Client: The target is COX assembly mitochondrial protein from Zoopagales, possibly a single domain of it.

Target sequence: MHTLTRQEEEQLLTEFQKRARKHCDPAIKAFADCATGRTVSVIWACRPLQREMNACLKSYGESGELERMKLELLRQKRARAAAASQASTAETRSE

Starting nanobody: QVQLQESGGGLVQPGGSLRLSCAASGRNFSIIMDSWFRQAPGKEREFVAVATEDDGETFYADSVQGRFTVSRDDAKNTVYLQMNSLKPEDTAVYYCAILVMDEDFTAELYWGQGTQVTVSS

The predicted pose of the binder on its target:
């Protein structure tokens, strides 16, 4: 059976979130720059930039990239299992 | 949901040091930006410092530049504000403000409850 373990899924989500942050870095920086040097009451003026940042993050989250990452990890697991089975078979040959 | 717990405040003499902590807890979240604000009596809450996760870029208010340092311990999901060479005008309630992305890829700014810092002889 070739499914992802809970640990594998968590690690994959962590990497996916990291990629999302990198992809949306300009929008994150724009929000951070807007919030820099402001009082709390002025941070409400940064809401359009917060919305743009969230649109970027949501778009990345819905891109299908996580599904592609899952399929690739499953492919790698199958390849390792196949290689281990072949190595075990080769080890039992004495001739 | 993410919850923040601040600690490390107190009374210190001028020239002294304090380290504030802001520990984040919750499930399946990612910290994008950590910042600190402060509010002196009768004033609005004002910016102190900010750091973004990706580049480690930091920006400080002119009044604290060179005296305060932001840092982070990813293993503990805790952000820190190291305050050195403290002055009476640094007296305020200090708040951490952390921009957190949840598992639904929504980023929101979460605020700590505030911790009092008093610099007085």
């Amino acid at each position: 059976m070739h499914t992802l373990t809970r640990q594998e899924e968590e690690q994959l989500l962590t990497e996916f979130q990291k990629r999302a942050r990198k992809h949306c870095d300009p929008a994150i920086k724009a929000f951070a720059d807007c919030a820099t040097g402001r009082t709390v009451s002025v941070i409400w003026a940064c809401r359009p930039l917060q919305r743009e940042m969230n649109a970027c993050l949501k778009s990345y989250g819905e891109s299908g990239e996580l599904e592609r990452m899952k399929l690739e990890l499953l492919r790698q697991k199958r390849a390792r299992a196949a290689a281990a089975s072949q190595a075990s078979t080769a080890e039992t040959r004495s001739e | 949901q993410v919850q923040l717990q601040e600690s490390g405040g107190g009374l210190v003499q001028p020239g002294g040091s304090l380290r504030l902590s802001c520990a984040a807890s919750g499930r399946n979240f990612s910290i994008i930006m950590d910042s600190w604000f402060r509010q002196a009596p009768g004033k609005e809450r004002e910016f102190v410092a900010v750091a973004t996760e990706d580049d480690g870029e930091t920006f400080y208010a002119d009044s604290v530049q060179g005296r305060f340092t932001v840092s982070r311990d990813d293993a503990k999901n805790t952000v820190y504000l190291q305050m050195n060479s403290l002055k009476p005008e640094d007296t305020a309630v200090y708040y951490c403000a952390i921009l957190v992305m949840d598992e639904d890829f929504t980023a929101e700014l979460y605020w700590g409850q505030g911790t009092q810092v008093t610099v007085s002889s």

Consultant: All structures and outcomes here are model predictions, untested by experiment.

Client: Numbering sequentially along each chain, what about the nanobody swaps L to S at position 99 and D to S at position 104?

Consultant: The variant is predicted to bind worse. In CDR3, L99 rests against target F31 and M53, whereas serine only grazes M53. Position 104 also loses its backbone hydrogen bond to target K58. Either swap could be responsible.

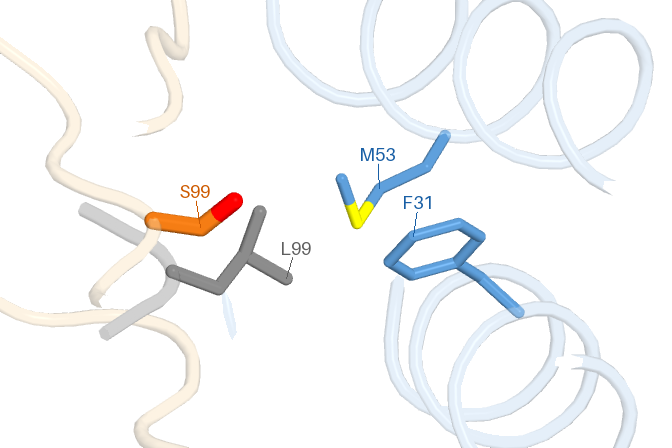
L to S at position 99 near target F31 and M53, with the old side chain gray, the new one orange and target residues blue. Here and below, any dashes link polar atoms that lie close in one sampled model; the text follows the consensus of the predictions, so the two can differ.

Client: E to R at position 103?

Consultant: It scores level with the incumbent, our best design so far. E103 only brushes target Q17 and arginine finds no lasting partner, so this charge seems unimportant.

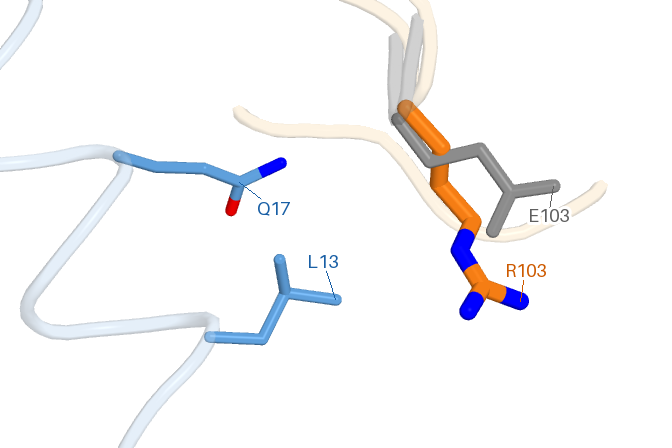
E to R at position 103, with target L13 and Q17.

Client: L to Y at position 99, with A to P at position 107?

Consultant: Together they are predicted to impair binding. Tyrosine keeps target F31 and M53 and hydrogen-bonds to Q50. Proline, which has no backbone NH, loses alanine's backbone bonds to target Q50 and N54, along with its M53 contact. That may outweigh the gain, though neither swap is isolated.

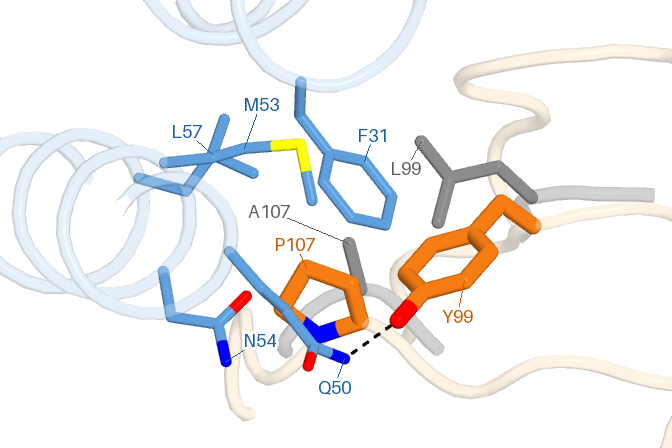
L to Y at position 99 and A to P at position 107, with target F31, Q50, M53, N54 and L57.

Client: L to I at position 99?

Consultant: This is inferior by the score. Isoleucine still meets target F31 and M53, but binder A107 loses its backbone bond to target Q50. Branching closer to the backbone may shift the loop, suggesting that shape matters as well as hydrophobicity.

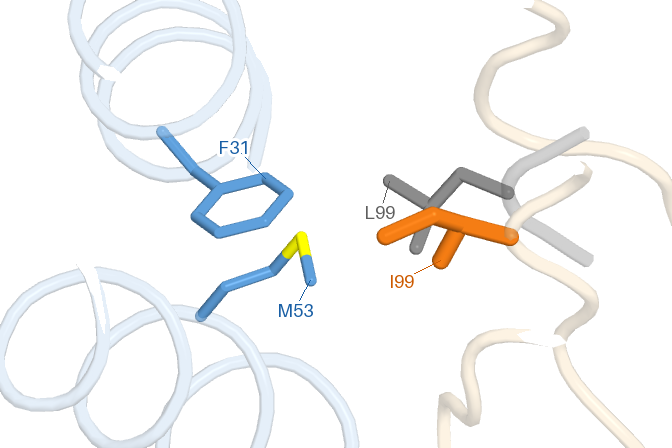
L to I at position 99, with target F31 and M53.

Client: E to Q at position 53, plus A to Y at position 107?

Consultant: The variant scores far below the incumbent and cannot be placed reliably on the target. Glutamine removes the charge behind a CDR2 salt bridge to target R21, and tyrosine may crowd alanine's spot beside target M53 and N54. Both explanations are guesses.

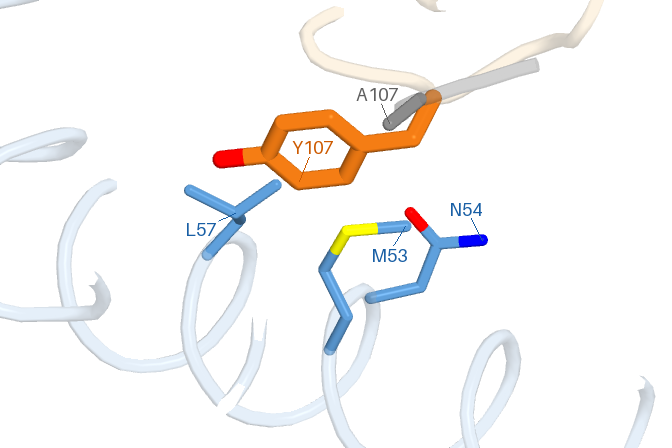
A to Y at position 107, laid onto the earlier design's pose, with target M53, N54 and L57.

Client: F to H at position 59?

Consultant: It is predicted to be harmless. Histidine sits closer against target T36 than phenylalanine does, without benefit, so the incumbent stays.

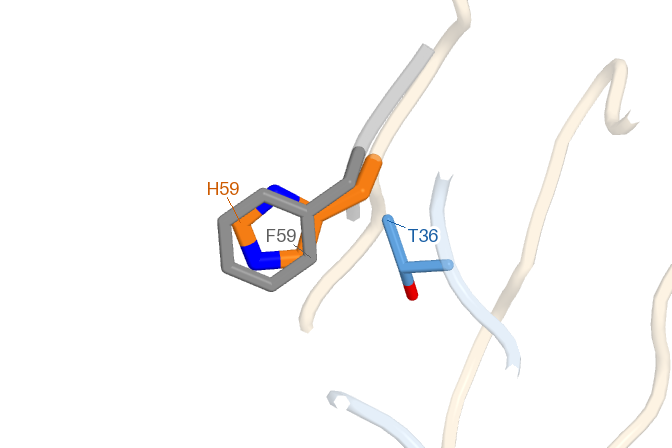
F to H at position 59, with target T36.

Client: F to I at position 105, and A to Q at position 107?

Consultant: The pair is predicted to bind far worse, and its placement is uncertain. F105 covers target F16, Q17, A20, L57 and G61. Isoleucine may fill that patch poorly, or glutamine may be too large for alanine's place.

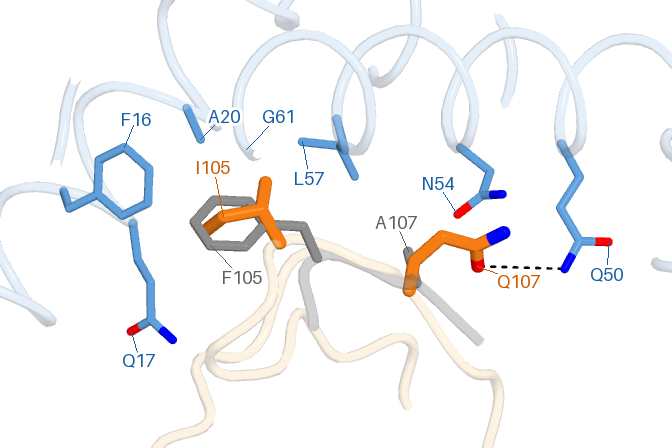
F to I at position 105 and A to Q at position 107, with target F16, Q17, A20, Q50, N54, L57 and G61.

Client: D to N at position 102?

Consultant: It is predicted to be harmful. Aspartate has only a glancing contact with target Q17, and asparagine has nothing stable. However, binder D104 loses target K58 and binder F105 loses L57, so D102 may help shape the loop.

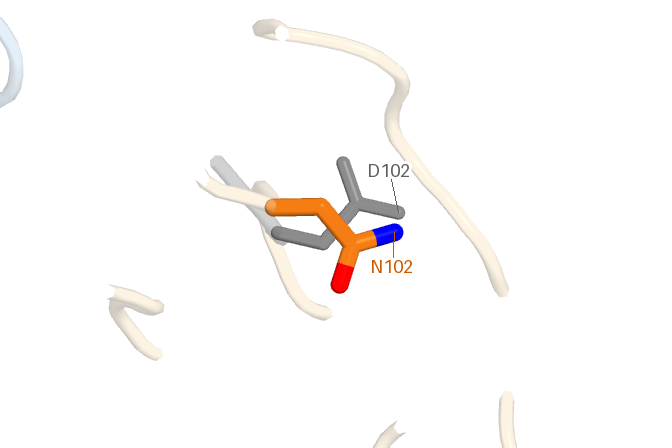
D to N at position 102, with no target residue near enough to draw.

Client: I to F at position 32?

Consultant: The variant scores below the incumbent. This CDR1 residue keeps target R21 and I28 and now reaches L57, but binder D104 loses its bond to target K58 and framework contacts shift. The ring may displace its neighbors.

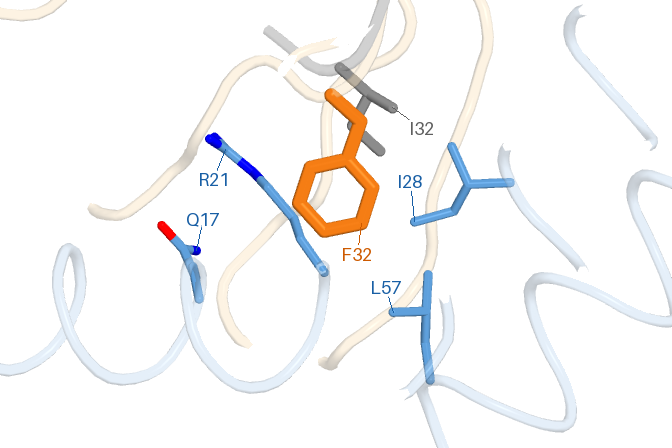
I to F at position 32, with target Q17, R21, I28 and L57.

Client: E to H at position 108?

Consultant: Predicted binding is about the same. Both side chains merely skim target Q50.

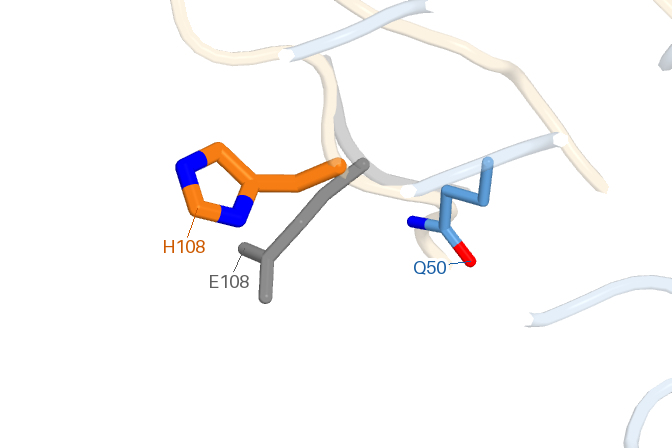
E to H at position 108, with target Q50.

Client: F to L at position 59?

Consultant: The score hardly moves. Leucine, like phenylalanine, only brushes target T36, so the ring looks dispensable here. The starting design remains the incumbent.

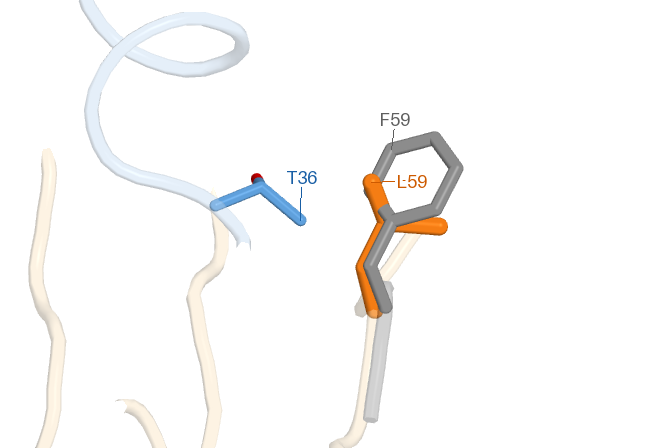
F to L at position 59, with target T36.

Client: T to Y at position 52?

Consultant: This is predicted to improve binding. Threonine scarcely reaches target K29 and A32, while tyrosine lies against both and hydrogen-bonds to D33. Its ring and hydroxyl appear to suit a helix face with nonpolar surface beside an acid. The variant becomes the incumbent.

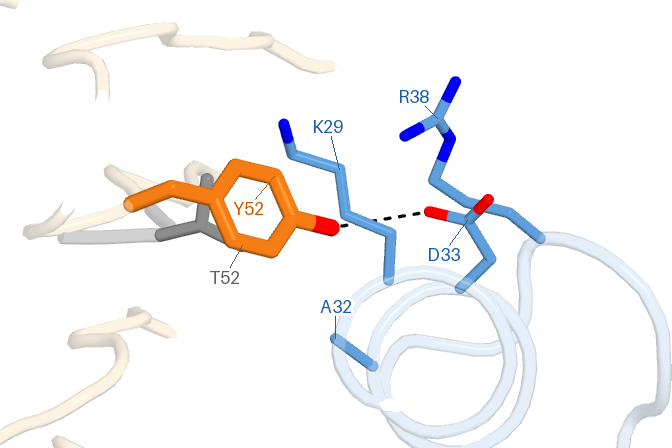
T to Y at position 52, with target K29, A32, D33 and R38.

Client: S to L at position 30, with D to S at position 54?

Consultant: The variant is superior by the score. L30 trades serine's hydrogen bond to target R21 for packing along Q17, K18 and R21, whose long side chains offer nonpolar stems. S54 hydrogen-bonds to target D25, where aspartate faced a like charge. Either could explain the gain, which comes despite binder E53 losing its salt bridge to R21. Both join Y52 in the new incumbent.

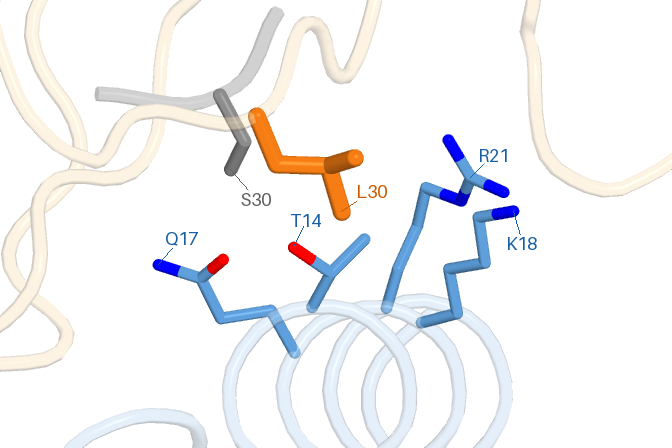
S to L at position 30, with target T14, Q17, K18 and R21.

Client: M to L at position 101, and F to M at position 105?

Consultant: They score about even with the incumbent and are not kept. L101 holds target Q17 and exchanges R21 for L57. M105 retains only F16 from phenylalanine's broad patch, and the contacts don't explain why that costs so little.

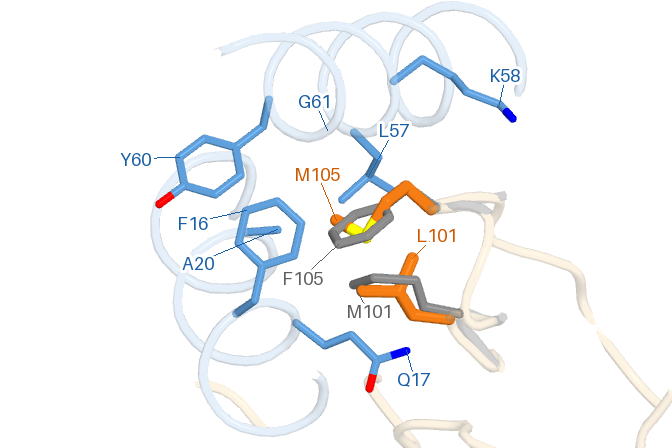
M to L at position 101 and F to M at position 105, with target F16, Q17, A20, L57, K58, Y60 and G61.

Client: E to R at position 103, on this incumbent?

Consultant: No real change in binding is predicted. Either residue just grazes target L13 and Q17.

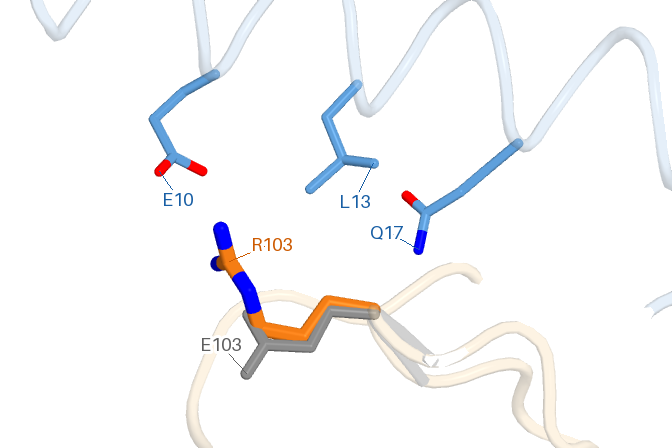
E to R at position 103, with target E10, L13 and Q17.

Client: E to R at position 103, together with F to M at position 105?

Consultant: The combination is predicted to be harmless, and the incumbent stands. R103 remains peripheral, while M105 touches target F16 and L57. A flexible hydrophobic chain seems an adequate substitute for the ring.

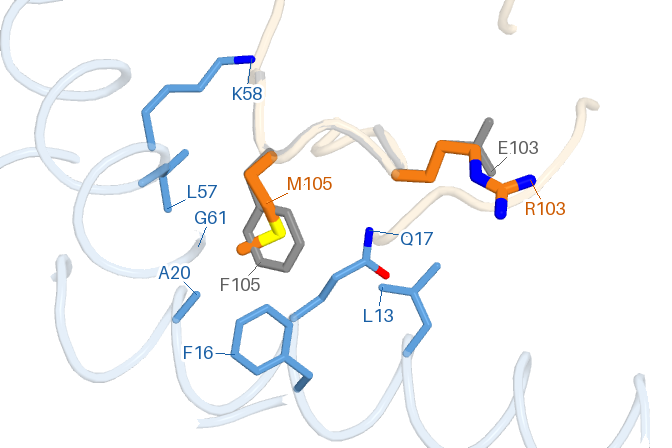
E to R at position 103 and F to M at position 105, with target L13, F16, Q17, A20, L57, K58 and G61.

Client: Y to D at position 52, and S to Y at position 54?

Consultant: The variant scores about the same, so neither is kept. D52 gives up tyrosine's packing and its bond to target D33 for salt bridges with R21 and K29, though it sits near the acidic D25. Y54 replaces serine's hydrogen bond with packing against target R21, K22 and D25. Gains and losses may cancel.

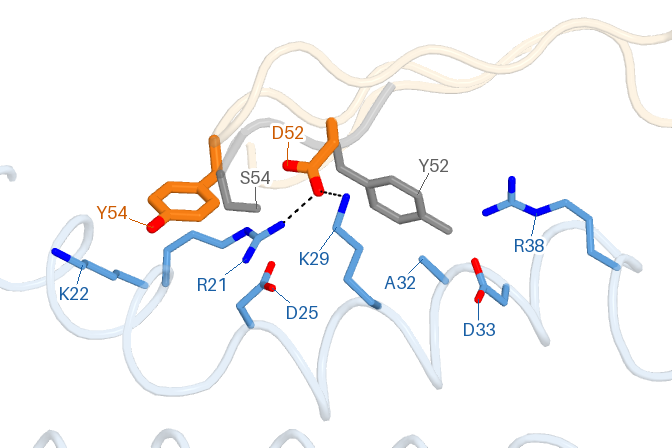
Y to D at position 52 and S to Y at position 54, with target R21, K22, D25, K29, A32, D33 and R38.

Client: A to L at position 107?

Consultant: It is predicted to bind far worse. Leucine keeps target M53 and adds I28 and L57, but the backbone bond to N54 disappears, and binder L30 loses target Q17 and K18. The bulk probably shifts the whole nanobody, which fits the poor showing of every variant that replaces this alanine.

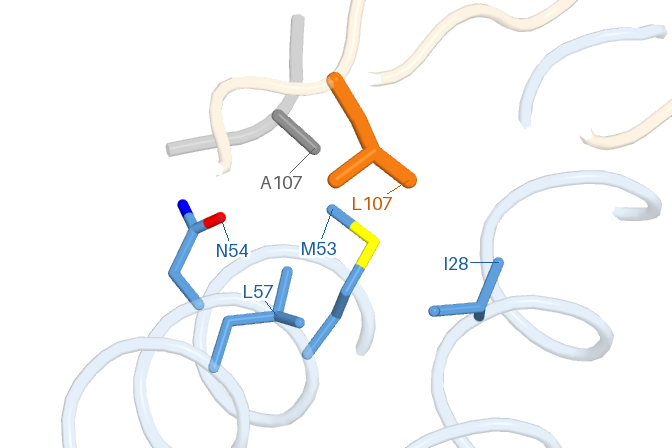
A to L at position 107, with target I28, M53, N54 and L57.

Client: M to E at position 101, with F to R at position 105?

Consultant: The pair is far inferior by the score. E101 replaces packing against target Q17 and R21 with a salt bridge to R21, while R105 only skims the patch around target F16 and L57. Charges probably suit these packing roles poorly, though the blame cannot be divided.

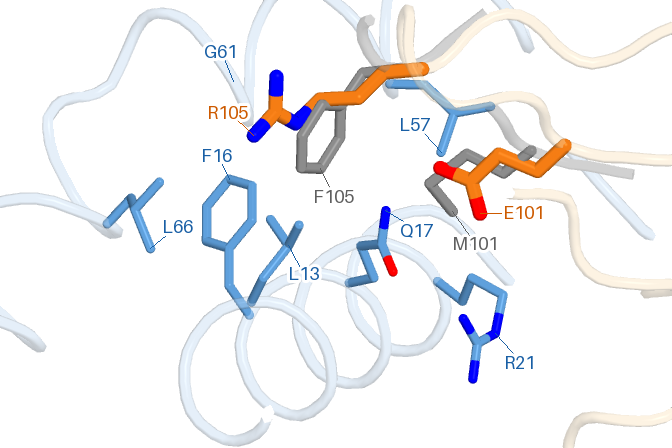
M to E at position 101 and F to R at position 105, with target L13, F16, Q17, R21, L57, G61 and L66.

Client: Which design is best overall?

Consultant: The incumbent with S to L at position 30, T to Y at position 52 and D to S at position 54. It scores far above the start, with a confidently predicted interface.

Final sequence: QVQLQESGGGLVQPGGSLRLSCAASGRNFLIIMDSWFRQAPGKEREFVAVAYESDGETFYADSVQGRFTVSRDDAKNTVYLQMNSLKPEDTAVYYCAILVMDEDFTAELYWGQGTQVTVSS

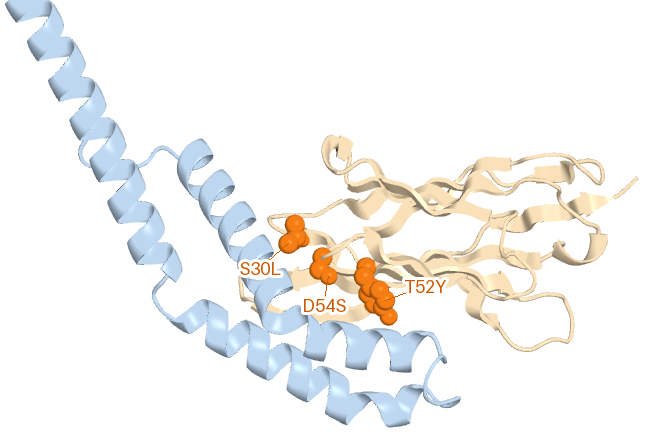
The final complex, target pale blue and binder pale orange, with side chains that differ from the start as orange spheres.

Client: What does this target want from a binder?

Consultant: In CDR3, the predictions favor leucine at 99 against target F31 and M53, and a small alanine at 107 with its backbone bonded to target N54. They also favor hydrophobic residues at 101 and 105: methionine or leucine by target Q17, and phenylalanine or methionine by target F16. D102 is best retained.

In CDR1, they favor isoleucine at 32 against target R21 and I28. Leucine at 30, along target Q17, K18 and R21, is favored together with CDR2 serine at 54, facing target D25. Tyrosine at 52, reaching target K29, A32 and D33, is the only swap that helps on its own, although D52 with Y54 does about as well as Y52 with S54.

Binder positions 59, 103 and 108 tolerate the swaps tried. The predictions argue against bulk at 107 or 32, reshaping 99, and charging 101 and 105 together, even when such swaps add contacts.